The target is a heavy-metal-associated domain-containing protein from Flavobacteriaceae, possibly one domain of a longer chain. The binder is a nanobody of 118 residues, and both chains are numbered sequentially.

Target sequence: MTVITENVIPGNHGRIFTTNVNEDAQMEAVKSVVEKIVGVKDVVLINEVFPKEFIVHTVKLVNNDTIEKAVSSLGVKAIPKGIFPLFTL

Starting nanobody: EVQLVESGGGLVQPGGSLRLSCTASGMSFYMIAMGWYRQAPGNQRELAATIDSGGELDYADSVKGRFTISRDKNTVYLQMNSLKPEDTAVYYCHLLAQIGLYVYRVYWGQGTQVTVSS

This is the structural model for those sequences.
Amino acid sequence: MTVITENVIPGNHGRIFTTNVNEDAQMEAVKSVVEKIVGVKDVVLINEVFPKEFIVHTVKLVNNDTIEKAVSSLGVKAIPKGIFPLFTL
Amino acid sequence: EVQLVESGGGLVQPGGSLRLSCTASGMSFYMIAMGWYRQAPGNQRELAATIDSGGELDYADSVKGRFTISRDKNTVYLQMNSLKPEDTAVYYCHLLAQIGLYVYRVYWGQGTQVTVSS
Repeated sequence: MTVITENVIPGNHGRIFTTNVNEDAQMEAVKSVVEKIVGVKDVVLINEVFPKEFIVHTVKLVNNDTIEKAVSSLGVKAIPKGIFPLFTL
Repeated sequence: EVQLVESGGGLVQPGGSLRLSCTASGMSFYMIAMGWYRQAPGNQRELAATIDSGGELDYADSVKGRFTISRDKNTVYLQMNSLKPEDTAVYYCHLLAQIGLYVYRVYWGQGTQVTVSS
């Protein structure tokens, strides 16, 4: 496995996803389903931009496809954007 | 406090060019993404172009091939070529900043008018 690829998010990283979501309520649903994925710590919503975005925080490796499939069950398309490391305490 | 200082903008004829710049300064923060959103009369503020900390670019479909975003440290530049009347809008510098381990804030500039008029 490569250290960083388009298809994976290493543990202790954040990744931005852009969406086709228009409504804050649907973004809350996105947060709920993505936070259930093994390896996801939590999700932060960025609702004040259009198109709306969310940030996934990981504690271990998570595949982008897993996130994309989870949100697609809601009729949502998520496109991965920038990935960045998280600081440890 | 983080501050965004914008420059550029103005009135230009169709087919013309303009260059916007925006510099982020202030307290300690990490830039996650920076760029411009624009708002035309009667519309919502929408993505025009952003660049993230890893250099990934994101453009609205309506500006692809005509606008180019670039970054030098905490300054971003938007080169706008082949301008059309529909590009007329207020352009707001945008910063997505990480200000703590899991804490993010969005900052907006004051806005810069771009008018494309024949």

How does the starting design sit? In its modelled pose, all three binding loops (CDRs) and part of the framework meet the target. From CDR1, binder Y30 lies against target F87, and I32 against I16 and F84. In CDR2, D52 hydrogen-bonds to the backbone of target G82, and D58 forms a salt bridge with target K81. CDR3 covers the middle: Y104 touches target I55, H57 and F84 and hydrogen-bonds to H57, Y102 meets K41, H57 and L86, and V106 rests on E48. Framework residues Y37, Q44, E46, L47 and W108 line target V49, F50 and P51.

Both the structures and the binding changes described here are computed; nothing has been measured. Each step is compared with the incumbent, the best design so far.

## Step 1: G54->L

What happens when a leucine replaces binder G54, a CDR2 residue with no steady contact of its own?

Prediction: binding is much reduced in silico, and the starting design remains the incumbent. L54 does reach target I83, but D52 loses its hydrogen bond to the backbone of G82. The new greasy contact probably doesn't repay that lost polar one.

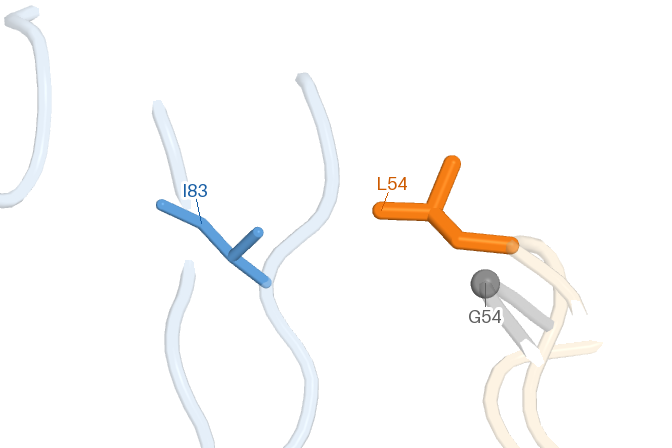
Close-up of G54->L, with the old side chain in gray, the new one in orange and target I83 in blue. These views use one predicted model apiece and draw its polar contacts as dashes; only those that persist from model to model count as bonds in the text.

## Step 2: A33->E/D52->Y/G54->L

What if the same leucine arrives with two more mutations? Binder A33, in CDR1, has no steady contact, while D52 holds the backbone of target G82.

Prediction: the trio outperforms the incumbent and takes its place. Y52 now covers target I16, K81 and G82, and L54 again meets I83. E33 sits near target E53, a pairing of like charges that should not help. The broad aromatic ring of Y52 may make up for the lost hydrogen bond, but no variant separates its effect from that of E33.

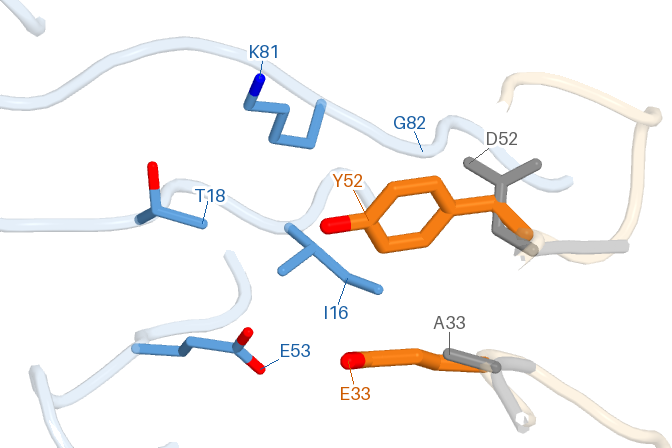
Close-up of D52->Y and A33->E, with target I16, T18, E53, K81 and G82.

## Step 3: D58->I

Does binder D58, in CDR2, need its charge? It touches target K81 and forms a salt bridge with it.

Prediction: this mutation underperforms in silico, so the incumbent stands. I58 still touches K81, but an uncharged side chain cannot form the salt bridge, which is the likely reason for the loss. A new hydrogen bond from Y52 to target E53 does not appear to compensate.

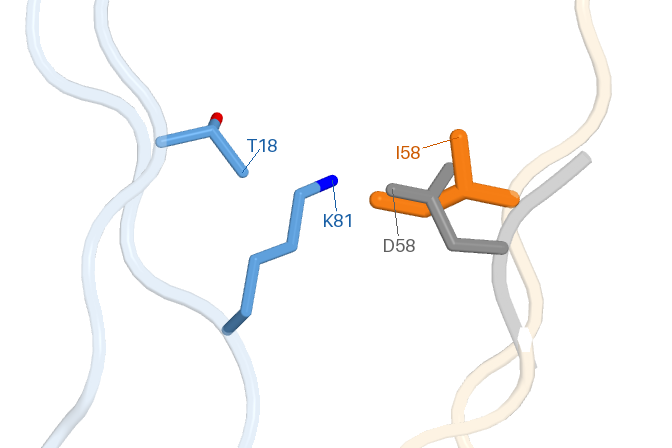
Close-up of D58->I, with target T18 and K81.

## Step 4: Y30->I/L54->F/Y104->N

Can three contact residues change together? Binder Y30 touches target F84, L54 touches I83, and Y104 touches V44, I55, H57 and F84 while hydrogen-bonding to H57.

Prediction: binding is far worse, and the incumbent is kept. The model gives no trustworthy placement for this variant, so there are no new contacts to interpret. The loss belongs to the trio and cannot be assigned to one member.

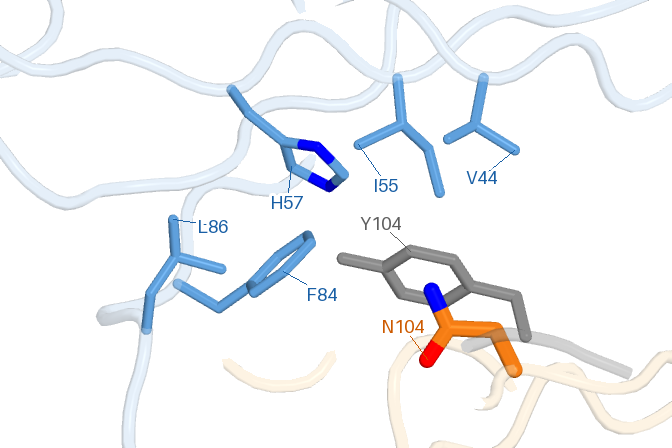
Close-up of Y104->N laid onto the earlier design's pose, with target V44, I55, H57, F84 and L86.

## Step 5: Y30->D/E33->L/Y104->N

How does N104 fare in different company? The old Y30 touches target F84, E33 lies near the like-charged E53, and Y104 has the broad contact just described.

Prediction: the trio is expected to bind worse, and the incumbent stays. N104 keeps the hydrogen bond to target H57 and still touches I55, but it no longer reaches V44 or F84. D30 meets F87, and L33 only grazes I16. Asparagine is smaller than tyrosine and has no ring, so lost coverage may contribute, though the three mutations are not separated.

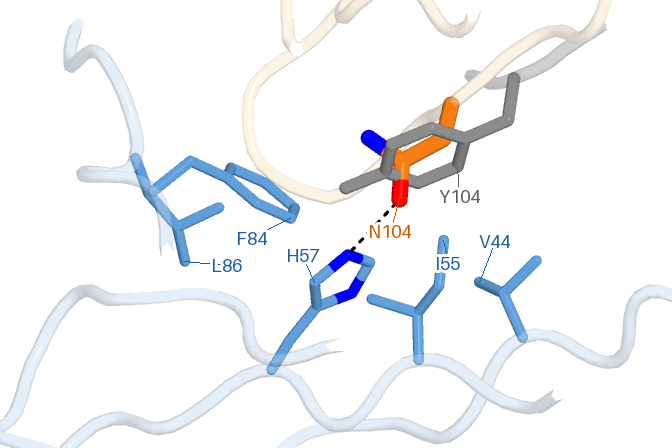
Close-up of Y104->N, with target V44, I55, H57, F84 and L86.

## Step 6: Y52->V/Y104->M/V106->S

What if two tyrosines and a valine give way at once? Binder Y52 covers target I16, K81 and G82, Y104 spans its patch and bonds to H57, and V106 rests on E48.

Prediction: predicted binding drops sharply, so the incumbent is unchanged. V52 touches only G82, M104 retains I55 and H57 without the hydrogen bond, and S106 hardly meets E48. E33 gains a salt bridge with target K81, yet the design still loses. Smaller or less polar replacements probably leave contacts unfilled, but the blame cannot be divided.

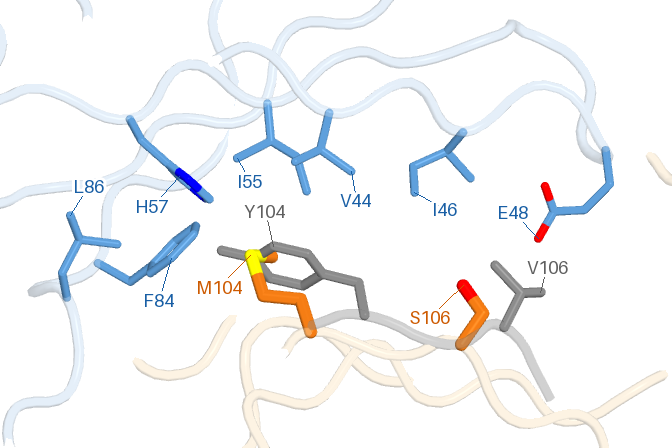
Close-up of Y104->M and V106->S, with target V44, I46, E48, I55, H57, F84 and L86.

## Step 7: Y52->W/E56->W/D58->E

Would bulkier residues suit CDR2? Binder Y52 covers target I16, K81 and G82, E56 touches K81, and D58 both touches K81 and forms its salt bridge.

Prediction: the trio is much worse in silico, and the incumbent holds. W52 makes the same contacts as the tyrosine, and E58 preserves the salt bridge, but W56 finds no steady partner. Elsewhere, Y37 and H94 lose touch with target V49. These changes do not fully explain so large a drop.

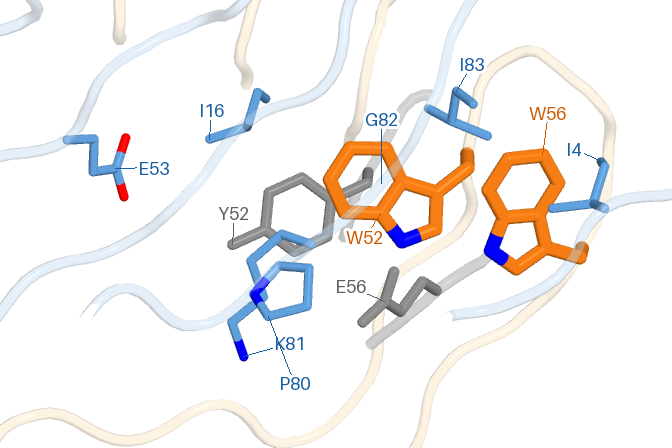
Close-up of Y52->W and E56->W, with target I4, I16, E53, P80, K81, G82 and I83.

## Step 8: G100->R

What does a long, positively charged side chain do at binder G100, a CDR3 residue that only brushes target L89?

Prediction: binding is improved, and this variant becomes the incumbent. R100 itself still only brushes L89. The visible difference is next door, where L101 now touches target L86 and F87. The arginine may help indirectly through its neighbor, but the contacts leave the gain largely unexplained.

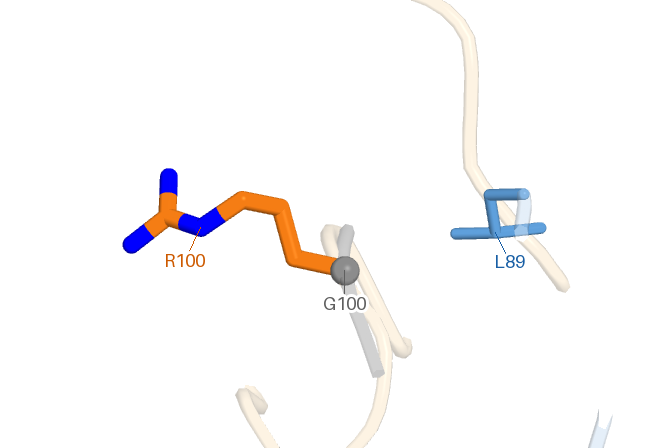
Close-up of G100->R, with target L89.

## Step 9: Y104->F

How much depends on the hydroxyl group of binder Y104? The tyrosine touches target V44, I55, H57 and F84 and hydrogen-bonds to H57; phenylalanine keeps the ring but lacks the hydroxyl.

Prediction: this single mutation is far worse, so the incumbent stays. F104 still touches H57 and F84, but the hydrogen bond is gone, as are the contacts with V44 and I55. Losing the polar group is the likely cause, with knock-on losses at H94, L96 and Y102.

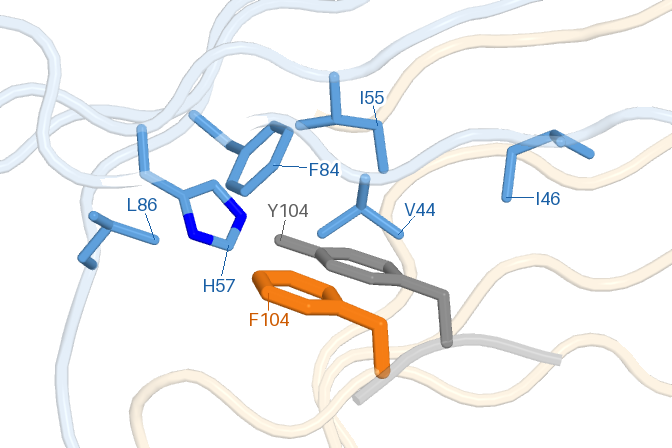
Close-up of Y104->F, with target V44, I46, I55, H57, F84 and L86.

## Step 10: G55->P/D58->F/Y104->R

What follows when binder G55, which has no steady contact, changes along with D58, the salt-bridge partner of target K81, and Y104, the partner of H57?

Prediction: the variant performs far worse in silico and the incumbent is retained. Its placement is too uncertain to read any contacts. F58 cannot form a salt bridge, which may matter, but the combination does not isolate it.

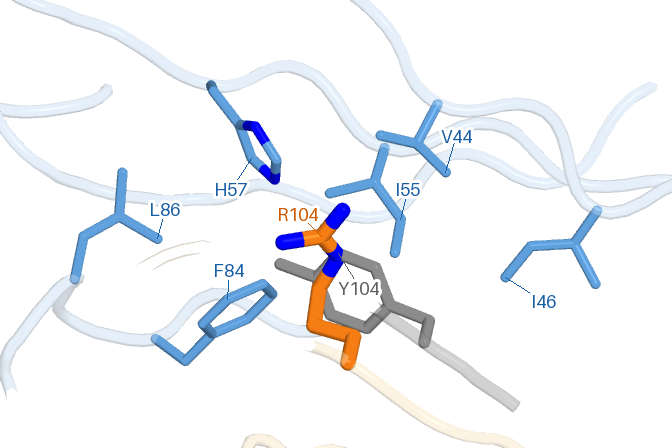
Close-up of Y104->R, with target V44, I46, I55, H57, F84 and L86.

## Step 11: I99->V

Does it matter if binder I99, a CDR3 residue that just skims target L89, becomes slightly smaller?

Prediction: binding is essentially unchanged, and the incumbent is not replaced. V99 skims L89 in the same way. The two side chains are similar and the contact is slight, so little was probably at stake.

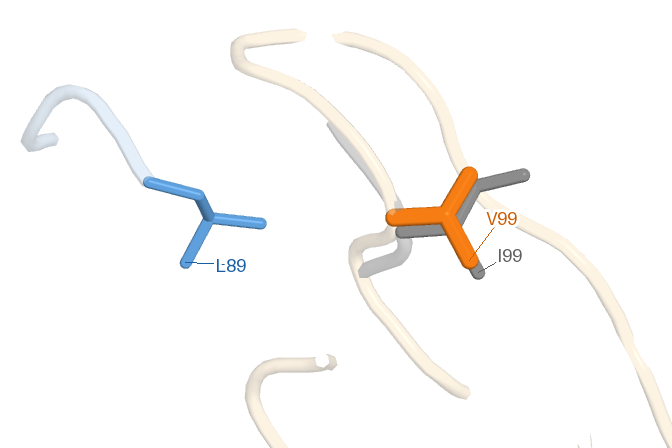
Close-up of I99->V, with target L89.

## Step 12: L101->I

Can binder L101, which touches target L86 and F87, be swapped for its branched isomer?

Prediction: there is about as much binding as before, so the incumbent remains. I101 keeps F87 but gives up L86. Both side chains are greasy and equal in size, which may be why the exchange is tolerated.

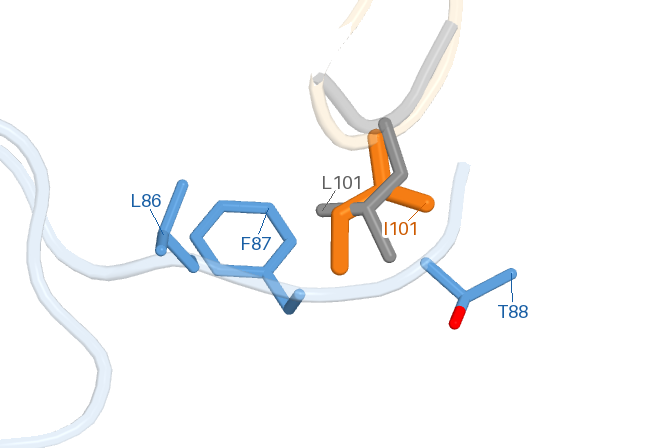
Close-up of L101->I, with target L86, F87 and T88.

## Step 13: V106->N

What if the greasy V106 of the binder, resting on the charged target residue E48, becomes polar?

Prediction: the mutation is predicted to bind better and becomes the incumbent. N106 still touches E48 and now hydrogen-bonds to it, as does binder W108. A polar side chain likely suits a charged glutamate better than valine does.

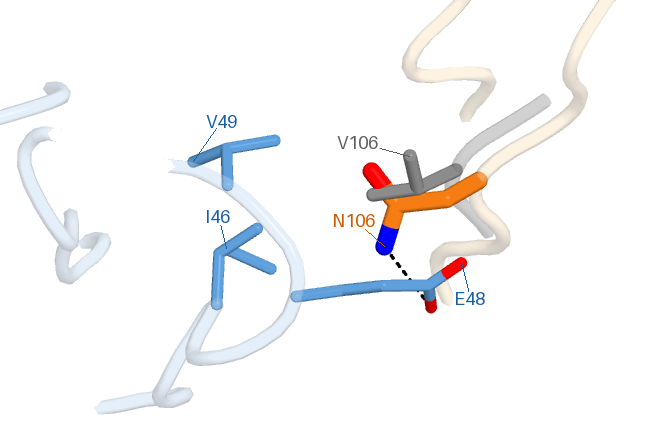
Close-up of V106->N, with target I46, E48 and V49.

## Step 14: Y104->D

Could a small, negatively charged residue stand in for binder Y104, with its contacts to target V44, I55, H57 and F84 and its hydrogen bond to H57?

Prediction: binding is far weaker in silico, and the incumbent stands. No reliable pose emerges, so the new contacts are unknown. Aspartate lacks the aromatic ring needed to cover this largely greasy patch, a plausible reason for the loss.

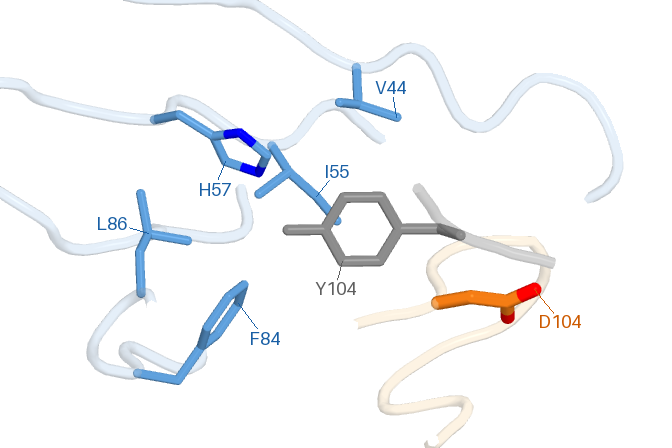
Close-up of Y104->D, with target V44, I55, H57, F84 and L86.

## Step 15: Y30->D/L96->Y/Q98->L

What do three changes across CDR1 and CDR3 do? Binder Y30 touches target F87, L96 touches I46, and Q98 skims F84, L86, F87 and L89.

Prediction: the trio greatly underperforms, leaving the incumbent in place. The modelled placement is again unreliable, so the contacts offer no explanation, and no single mutation can be held responsible.

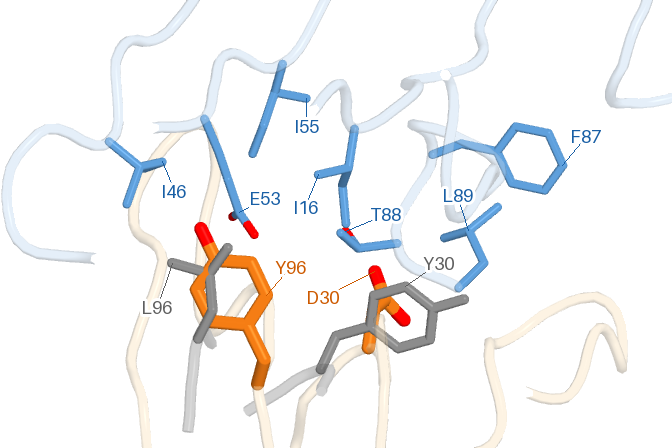
Close-up of L96->Y and Y30->D, with target I16, I46, E53, I55, F87, T88 and L89.

## Step 16: L54->Y/E56->I/Y102->V

Can new contacts in CDR2 accompany a smaller residue in CDR3? Binder L54 touches target I83, E56 touches K81, and Y102 touches K41, H57 and L86.

Prediction: binding is strongly reduced, and the incumbent is kept. Y54 gains a hydrogen bond to target H13 and touches H13, I83 and P85. I56 hardly meets I83, while V102 shifts to D42 and V44. The smaller V102 may give up valuable coverage, but the trio hides each share.

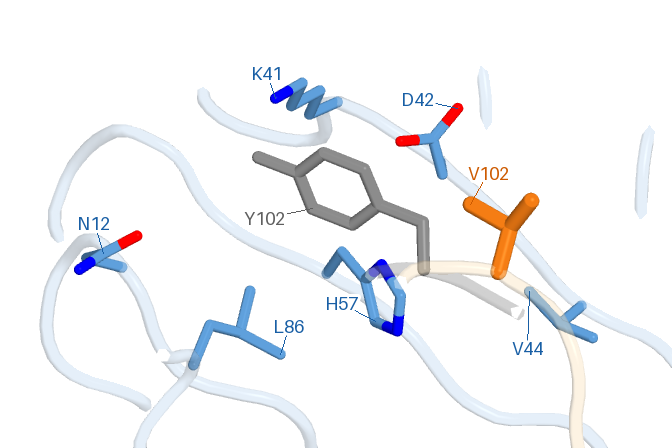
Close-up of Y102->V, with target N12, K41, D42, V44, H57 and L86.

## Step 17: Y30->V

Does binder Y30 need its ring to sit against target F87?

Prediction: predicted binding holds level, so the incumbent does not change. V30 touches target L89 instead. One greasy contact seems to stand in for another at this edge.

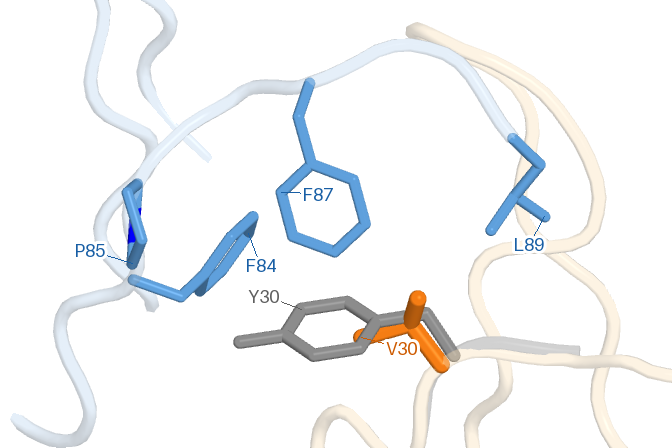
Close-up of Y30->V, with target F84, P85, F87 and L89.

## Step 18: E56->D

What if binder E56, which touches target K81, is shortened but keeps its charge?

Prediction: the result is roughly a tie, and the incumbent stays. D56 has no steady contact. The retained charge may help, or the original contact may simply contribute little.

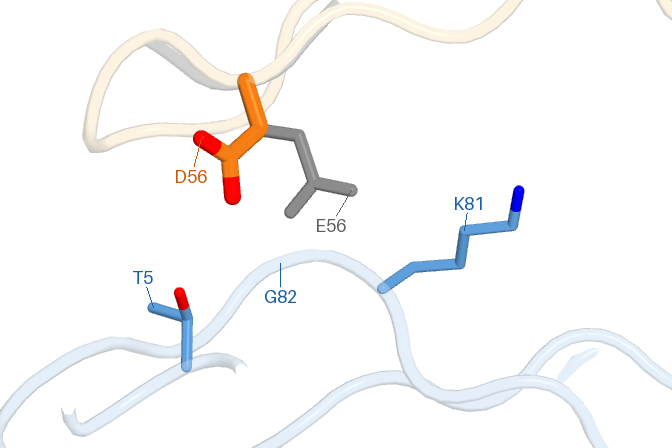
Close-up of E56->D, with target T5, K81 and G82.

## Step 19: L96->F

Is there room for a larger side chain at binder L96, which touches target I46?

Prediction: the mutation is far worse in silico, and the incumbent is retained. F96 actually touches more, reaching I16, I46 and I55. However, H94 loses V49, Y104 loses V44, and W108 loses its hydrogen bond to E48. The larger ring probably disturbs its neighbors.

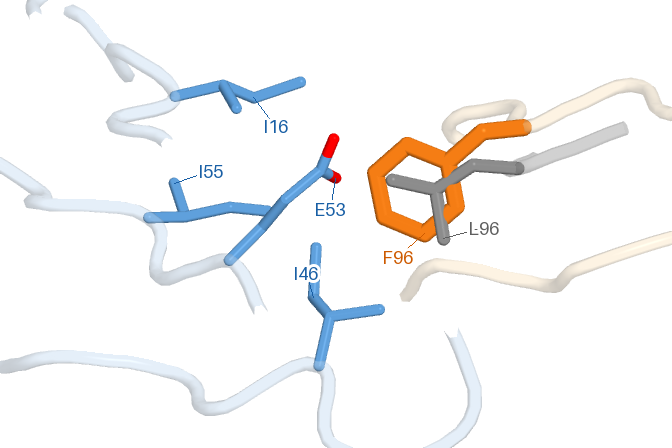
Close-up of L96->F, with target I16, I46, E53 and I55.

## Where the design ends

Which design is best overall? It is the incumbent from step 13, carrying A33->E/D52->Y/G54->L/G100->R/V106->N, and it is predicted to bind far better than the starting design.

Final nanobody: EVQLVESGGGLVQPGGSLRLSCTASGMSFYMIEMGWYRQAPGNQRELAATIYSLGELDYADSVKGRFTISRDKNTVYLQMNSLKPEDTAVYYCHLLAQIRLYVYRNYWGQGTQVTVSS

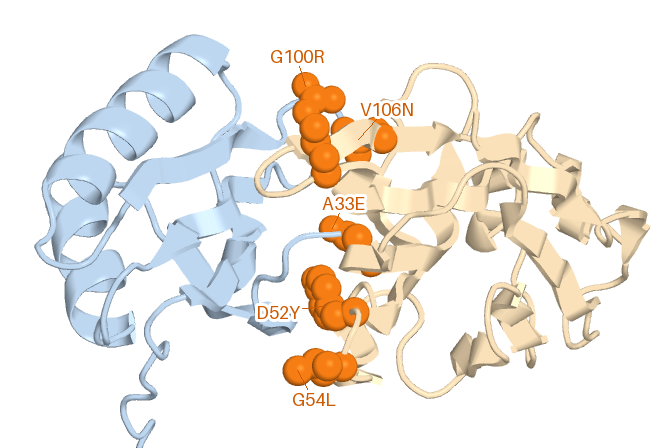
The whole final complex, with the target in pale blue, the binder in pale orange and the side chains that differ from the start as orange spheres.

## What this target wants from a binder

Which positions carry the interface? The predictions most clearly favor tyrosine at binder 104, where a ring and a hydroxyl together serve target I55, H57 and F84. Phenylalanine and aspartate each fail alone, and every combination that replaces this tyrosine also loses.

At 96, they favor a mid-sized greasy leucine beside target I46; phenylalanine alone is much worse. At 58, an acid suits target K81, and aspartate is the safer choice, since glutamate appears only in a losing trio. At 106, asparagine suits target E48.

What is less certain? Y52 arrives in a winning trio, and its replacements by valine and tryptophan occur only in losing ones. L54 is harmful alone in the starting design yet acceptable beside E33 and Y52, so context matters. R100 helps for reasons the contacts barely show. Y102 looks useful, but its only replacement is in a losing trio.

Where is there freedom? I99->V, L101->I, Y30->V and E56->D are all predicted to be nearly neutral.

What should be avoided? The predictions disfavor removing the charge at 58, losing the ring or hydroxyl at 104, and enlarging 96. They also warn against counting contacts alone: a side chain that touches more of the target can still cost its neighbors their hold.